# Mutating a minibinder against an Aha1-like domain

Target sequence: MKTEIKHKWFYNQSPEEIWLYLTDADLIAQWIMPNDFKLALGHEFTFRTNPIPSLDLDGIMHCKVLEIVPHQKLVYSWTAGPGNKVITLDTVVEWTLEKKDNRTELHLLHTGFKEANISILNGMTDGWLKIMEKLVNALNTK

Starting binder sequence: GVPISPDYTIELLREKIAESERYRANRPEAWPQMLGNGWFDEDDEDVQFRALDARLEAFRRRLAELEAQ

Backbone model:
């Protein structure tokens, strides 16, 4: 059973420029979701979108910053559910940046999916790919 | 089947059933509320409502199980 999402993309922009799109709440909102992220270890924040009744999600992801290596690595928890403090998704999102030649690699590793989460895992695998097109567009229009 | 969290109480199941029935009963108003900010926008409406129906059936089945205990 698949328990994680792994994606890798290449950009001409520097790690520092891409880092801003991982760590500035307004820039994050252009491609992921409205949020109150702050770059501080232990900061708790949310991503918010419309409810997704077909997946029994109220549209609020509760997150906590777990690790920061400036311009290289950002890790935060990603929990979600139907509301009323019920948690049905309890995962971790890890972003890493690696400078290679004239390009920057951006790696996503999203882990912790359980068997009951298979529909969410399948949807988010495609969802991460779709929103990365928004990131490409945002980076290329600046 | 569609898995339902063991943390669901009878009260929460009743709330989710009512919510799901409301979305089903008024699909033109509900569909725009189900669209994400780019995450699920390419799924068609029928796919999403079939998934909702499957989950509603699972909620009803789980509620009946709990009420029979």
């Amino acid at each position: 059973m698949k328990t994680e999402i792994k994606h890798k993309w290449f950009y001409n922009q520097s790690p520092e420029e891409i880092w801003l799109y991982l760590t500035d709440a307004d820039l994050i909102a252009q491609w992921i979701m409205p949020n109150d992220f702050k770059l501080a270890l232990g900061h708790e924040f949310t991503f918010r979108t419309n409810p997704i009744p077909s997946l029994d999600l109220d549209g609020i992801m509760h997150c906590k910053v777990l690790e920061i290596v400036p311009h290289q690595k950002l890790v935060y928890s990603w929990t979600a559910g139907p509301g009323n403090k019920v948690i049905t998704l309890d995962t971790v999102v890890e972003w890493t940046l690696e400078k290679k030649d004239n390009r920057t690699e951006l790696h996503l590793l999203h882990t912790g999916f359980k068997e009951a989460n298979i529909s969410i895992l399948n949807g988010m695998t495609d969802g991460w790919l779709k929103i990365m097109e928004k990131l490409v567009n945002a980076l290329n229009t600046k | 089947g569609v898995p339902i969290s063991p943390d669901y109480t009878i009260e929460l199941l009743r709330e989710k059933i009512a919510e799901s029935e409301r979305y089903r009963a008024n699909r033109p108003e509900a569909w725009p509320q189900m669209l994400g900010n780019g995450w699920f926008d390419e799924d068609d409406e029928d796919v999403q409502f079939r998934a909702l129906d499957a989950r509603l059936e699972a909620f009803r089945r789980r509620l009946a199980e709990l009420e029979a205990q």

The target was an Activator of Hsp90 ATPase homologue 1/2-like C-terminal domain-containing protein from the Bacteroidota/Chlorobiota group, and the binder was a 69-residue minibinder. The site centred on target residues T49 to L57, where nonpolar I52, P53 and L55 alternated with polar N50, S54 and D56. It also took in the target loop carrying P82, N84 and V86, and the target helix around M124.

All structures and binding effects here came from a predictive model and its assessment of the interface, with nothing measured. In each round, a script mutated the best design so far, called the baseline.

## Helix 1 and the N-terminal loop

Round 1 made R24->I in binder helix 1, where the arginine had no consistent contact with the target. The variant ranked better and became the baseline. The isoleucine found no partner either. Elsewhere, binder Q48 settled against target S54, while binder L35 lost a backbone hydrogen bond to target N50 and binder W39 lost touch with target W78. These shifts did not obviously explain the gain.

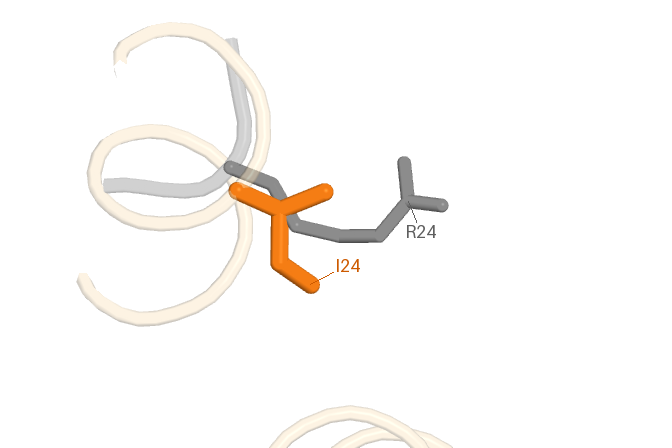
R24->I, with the old side chain in gray and the new one in orange; target residues, blue in close-ups, are too distant to appear here. The close-ups each come from a single predicted structure, whose polar contacts are dashed; the text goes by what most predictions agree on, which may be fewer bonds.

Round 2 tried Y8->M in the binder's N-terminal loop. The tyrosine had hydrogen-bonded to target D56 and rested against target P82. Predicted binding was greatly reduced, and the model could no longer place the binder reliably. Methionine offers neither a hydroxyl for the carboxylate nor a flat ring for the proline, so it probably gave up both interactions.

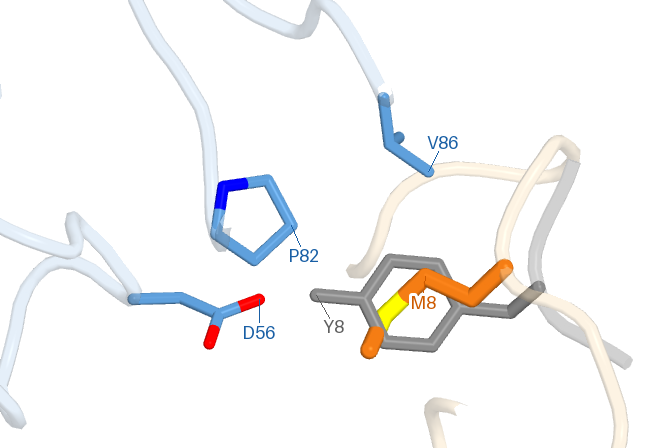
Y8->M beside target D56, P82 and V86.

Round 3 combined Y8->K/Q33->D, replacing the same tyrosine along with a helix 2 glutamine that had only grazed target N50 and P51. The pair was predicted to be severely damaging. No trustworthy arrangement emerged, so there was no evidence that lysine could pair with target D56. Losing the tyrosine was a plausible cause, although the new aspartate may have contributed.

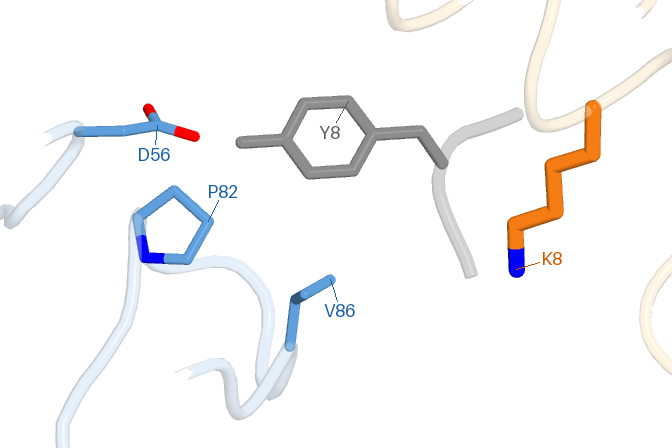
Y8->K, overlaid on the earlier design's pose, with target D56, P82 and V86.

In round 4, Y8->W put a larger aromatic in place of the ring that had bridged target D56 and P82. It ranked worse than the baseline, and its binding mode was uncertain. The penalty was smaller than with methionine, which suggested that a ring had some value, but that tyrosine's size and hydroxyl position suited this spot better.

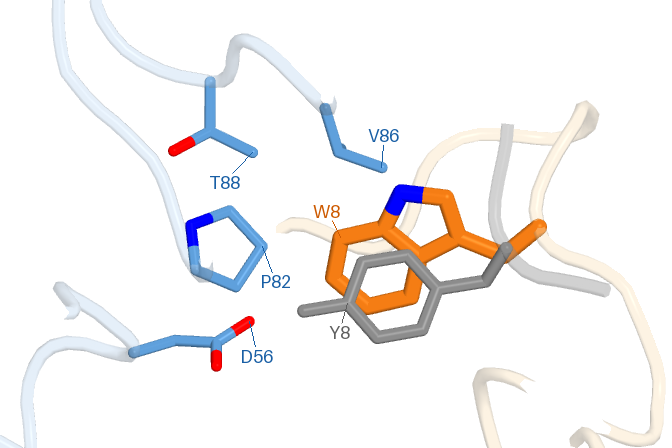
Y8->W, superimposed on the earlier design's pose, near target D56, P82, V86 and T88.

## Around target T49 and D56

Round 5 introduced K16->H/N37->W. In helix 1, K16 had formed a salt bridge with target D56 and lain against target P82; in helix 2, N37 had hydrogen-bonded through its backbone to target T49. The variant was far inferior by the score and had no dependable docking geometry. Histidine is shorter than lysine and mostly neutral, so it probably lost the salt bridge, while tryptophan may have been too bulky. The two effects could not be separated.

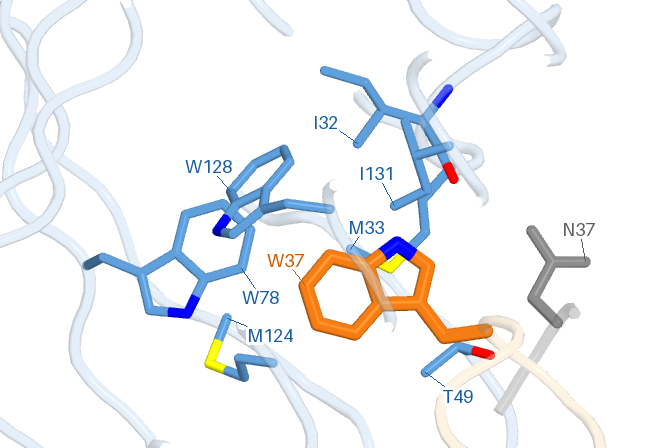
N37->W among target residues including I32, M33, T49, W78 and W128.

Round 6 changed that asparagine alone, with N37->M, at the site of the backbone bond to target T49. The mutation was predicted to be tolerated, ranking about level with the baseline, and was not kept. Methionine lost the hydrogen bond and leaned on target M33 and P34 instead, apparently an even trade.

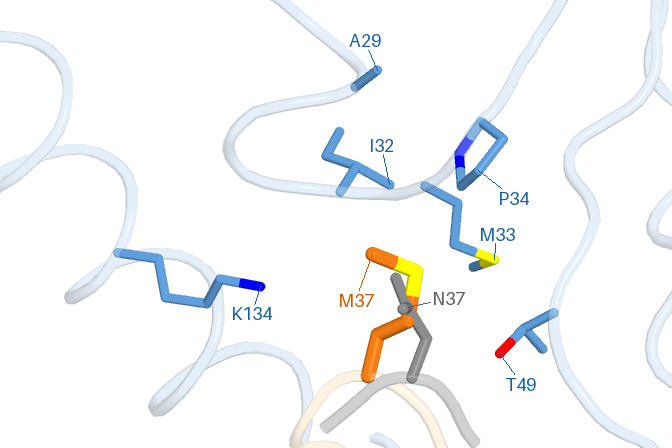
N37->M with nearby target residues including M33, P34 and T49.

Round 7 moved to helix 3 with R55->F. The arginine had donated a hydrogen bond to the backbone of target S54 and lain alongside target D56. This mutation was predicted to weaken binding, and it left the binder's placement in doubt. A phenyl ring cannot donate that bond, and it was probably a poorer neighbour for an acidic residue.

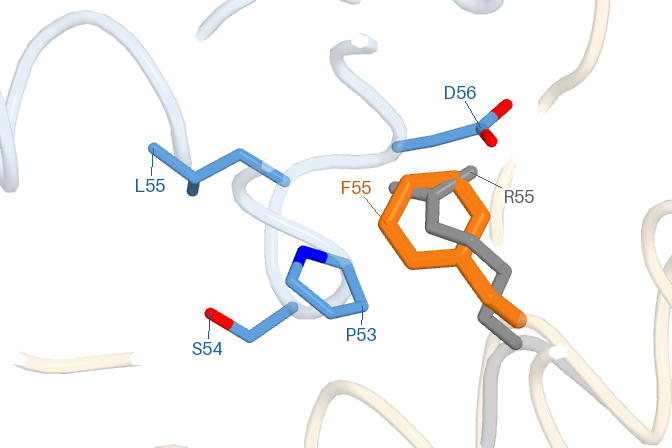
R55->F facing target P53, S54, L55 and D56.

Round 8 tested Y8->L/A51->S. Binder Y8 still engaged target D56 and P82, whereas A51 in helix 3 only brushed target S54. The result ranked far worse, with no well-defined complex to inspect. Serine's share was unknown, but every variant lacking Y8 had fallen behind, consistent with a need for its ring and hydroxyl together.

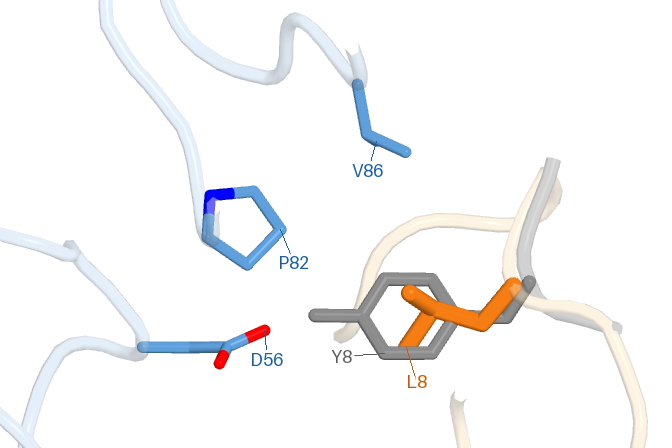
Y8->L next to target D56, P82 and V86.

## Helix 1 and the rim near target V86

Round 9 made R22->G, at a helix 1 position with no persistent target contact. Predicted binding was improved, and the glycine joined I24 in the baseline. It made no contact of its own, and binder Q48 lost its packing against target S54. The contacts did not account for the improvement, and since glycine usually destabilises helices, I would not generalise from it.

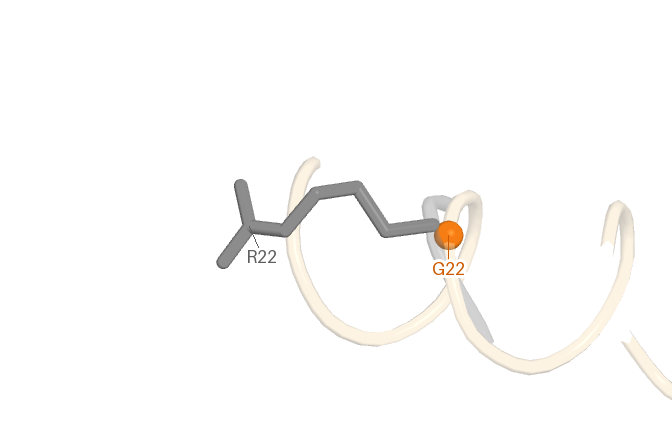
R22->G, with no target residue near enough to be drawn.

In round 10, D7->L replaced a binder loop aspartate that had skimmed target V86. The variant was inferior by the score. Leucine did sit against V86, binder M34 and W39 gained hydrogen bonds to target N50 and I32 respectively, and binder F40 reached target L55. The added contacts left the decline unexplained; perhaps aspartate better supported the loop's shape.

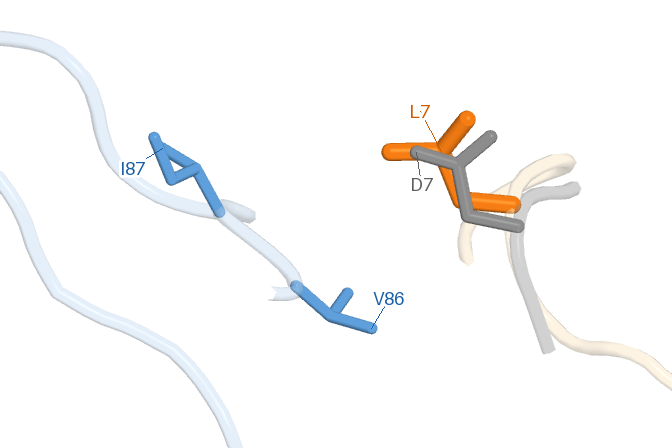
D7->L alongside target V86 and I87.

## Target N50 to D56 and the flanking loops

Round 11 paired G36->E/R55->W. G36 in helix 2 had been in marginal contact with target N50, while R55 had bonded to the target S54 backbone and touched D56. Predicted binding was reduced. The glutamate hydrogen-bonded to N50, and the tryptophan kept the backbone bond while covering target S54, L55 and D56. Binder W39, however, lost target I131. Both aromatic replacements of R55 removed a positive charge beside D56, a possible common cause, though this round did not isolate it.

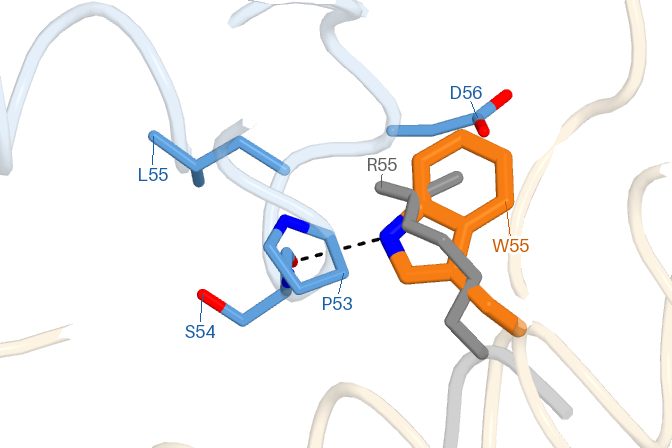
R55->W against target P53, S54, L55 and D56.

Round 12 brought in P3->D/K16->E. The binder's loop proline had rested on target A116, and K16 had held the salt bridge to target D56 while touching P82 and bonding to its backbone. Together the mutations were predicted to weaken binding sharply, and the model settled on no convincing pose. Repulsion between the new glutamate and D56 was a reasonable suspect, but K16 was never mutated alone.

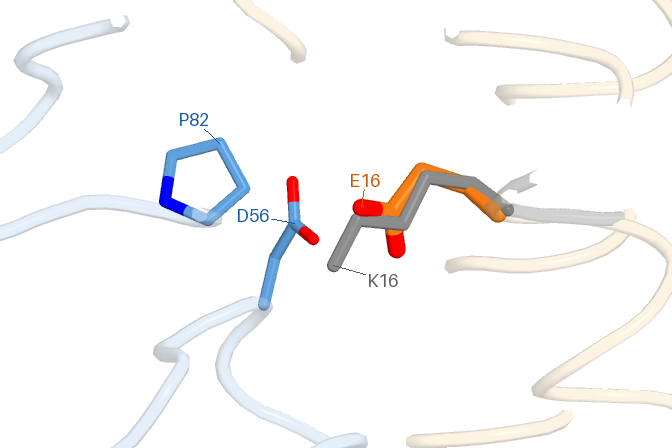
K16->E, laid onto the earlier design's pose, with target D56 and P82.

Round 13 tried S5->N, at a binder loop serine lying just within reach of target V86 and T88. It ranked worse. Asparagine retained only a faint contact with T88. Despite some gains elsewhere, binder Y8 left target P82 for T88, and binder L12 lost target N84. The larger side chain may have nudged the loop and displaced the tyrosine.

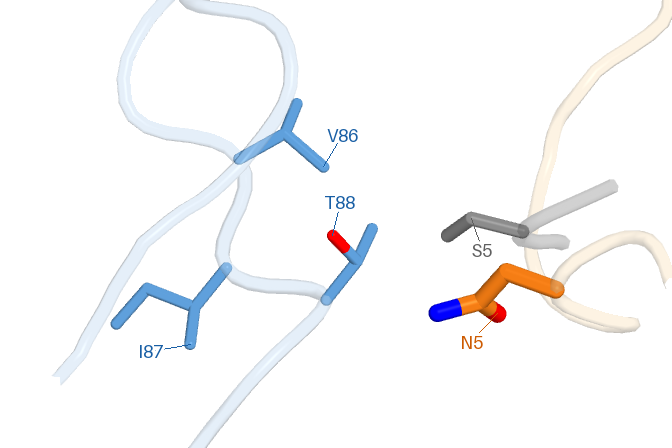
S5->N near target V86, I87 and T88.

## The surface around target I52, P53 and S54

Round 14 made L52->M in helix 3, where the leucine had pressed against target P53. The swap was predicted to be highly damaging, and the binder's position became unreliable. Both residues are hydrophobic, so the likely issue was shape: a flexible, unbranched chain may have supported the proline less well.

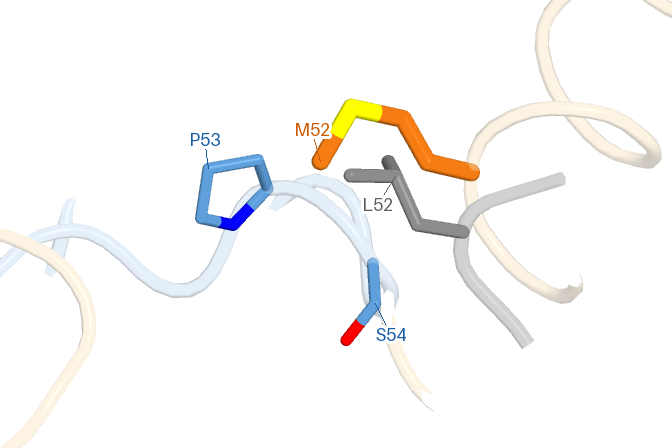
L52->M beside target P53 and S54.

Round 15 combined N37->S/R50->D. In this baseline N37 lay against target T49, while R50 in helix 3 had no regular partner on the target. The variant was far superior by the score, and both mutations were carried forward. S37 made a backbone hydrogen bond to T49 and nestled against target N50 and I52, while binder D50 stayed out of contact. Binder W39 exchanged target G127 and I131 for target I52, L55 and L57.

The smaller serine may have let the tryptophan settle into that hydrophobic patch. However, this was also another gain that came with removing a non-contacting arginine, so neither mutation could take sole credit.

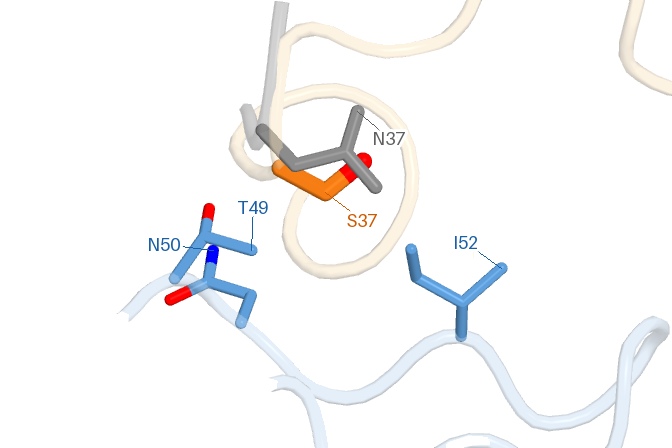
N37->S with target T49, N50 and I52.

Round 16 applied D7->N/F40->Y to two binder loop residues, which had been touching target V86 and I52 respectively. Predicted binding was reduced relative to the new baseline. N7 hydrogen-bonded to the backbone of target I87, and Y40 kept I52 while bonding to target S54. Meanwhile, binder S37 lost target I52 and binder W39 lost target L55. The new polar bonds may have come at the expense of more useful packing, with either mutation responsible.

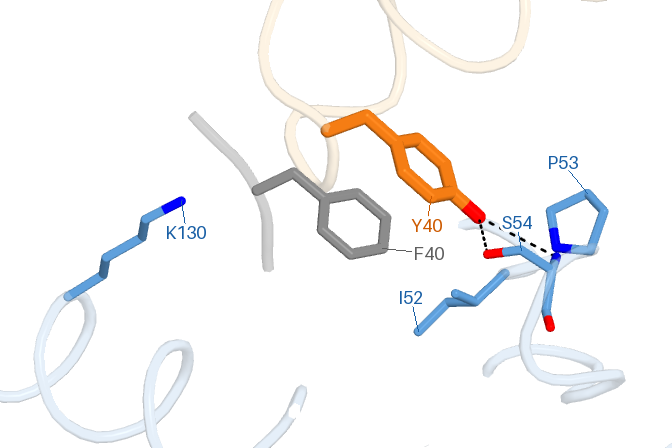
F40->Y among target I52, P53, S54 and K130.

In round 17, L52->V shortened the binder leucine, which by then contacted both target P53 and S54. The variant ranked worse. Valine kept both partners, and binder A51 and E15 gained contacts with target S54 and N84 respectively, so no lost contact explained the drop. Together with the methionine result, it suggested that leucine's particular reach and branching mattered.

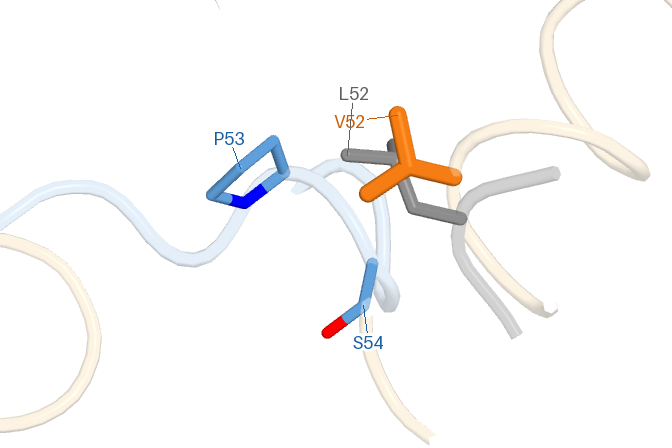
L52->V facing target P53 and S54.

Round 18 tested Q48->I in helix 3, where the glutamine had both hydrogen-bonded to target S54 and lain against it. Predicted binding was greatly reduced. Isoleucine hardly reached S54, and binder W39 lost target L55 and L57 while regaining G127. The amide's bond to the serine probably helped hold the binder in a register that suited the tryptophan.

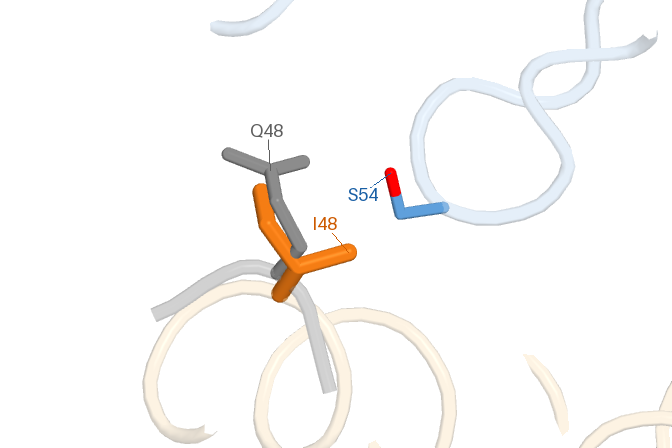
Q48->I next to target S54.

## The whole interface

The best design came from round 15. It carried R22->G/R24->I/N37->S/R50->D, ranked far better than the start, and had a confidently predicted interface.

Final binder sequence: GVPISPDYTIELLREKIAESEGYIANRPEAWPQMLGSGWFDEDDEDVQFDALDARLEAFRRRLAELEAQ

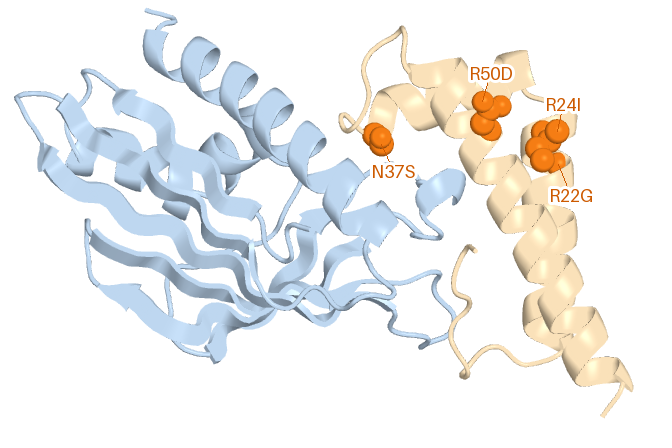
The final complex, with the target in pale blue, the binder in pale orange and the side chains that differ from the start as orange spheres.

The predictions favored a binder that surrounded target D56 with a tyrosine at position 8 and positive side chains at 16 and 55, though the evidence for K16 came only from double mutants. At target P53 and S54, they favored leucine at binder position 52 and a hydrogen-bonding glutamine at 48. In the best model, binder W39 covered target I52, L55, L57 and M124, helped at I52 by binder F40 and a small serine at 37, while binder D41 formed a salt bridge with target K130. The roles of W39 and D41 rested on modelled contacts alone.

Away from the interface, the favored designs had shed arginines at binder positions 22, 24 and 50, for unclear reasons. The changes to avoid were replacing the polar partners of target D56 and S54, reshaping binder L52, and swapping the small loop residues S5 and D7. Extra contacts at the rim did not by themselves improve predicted binding.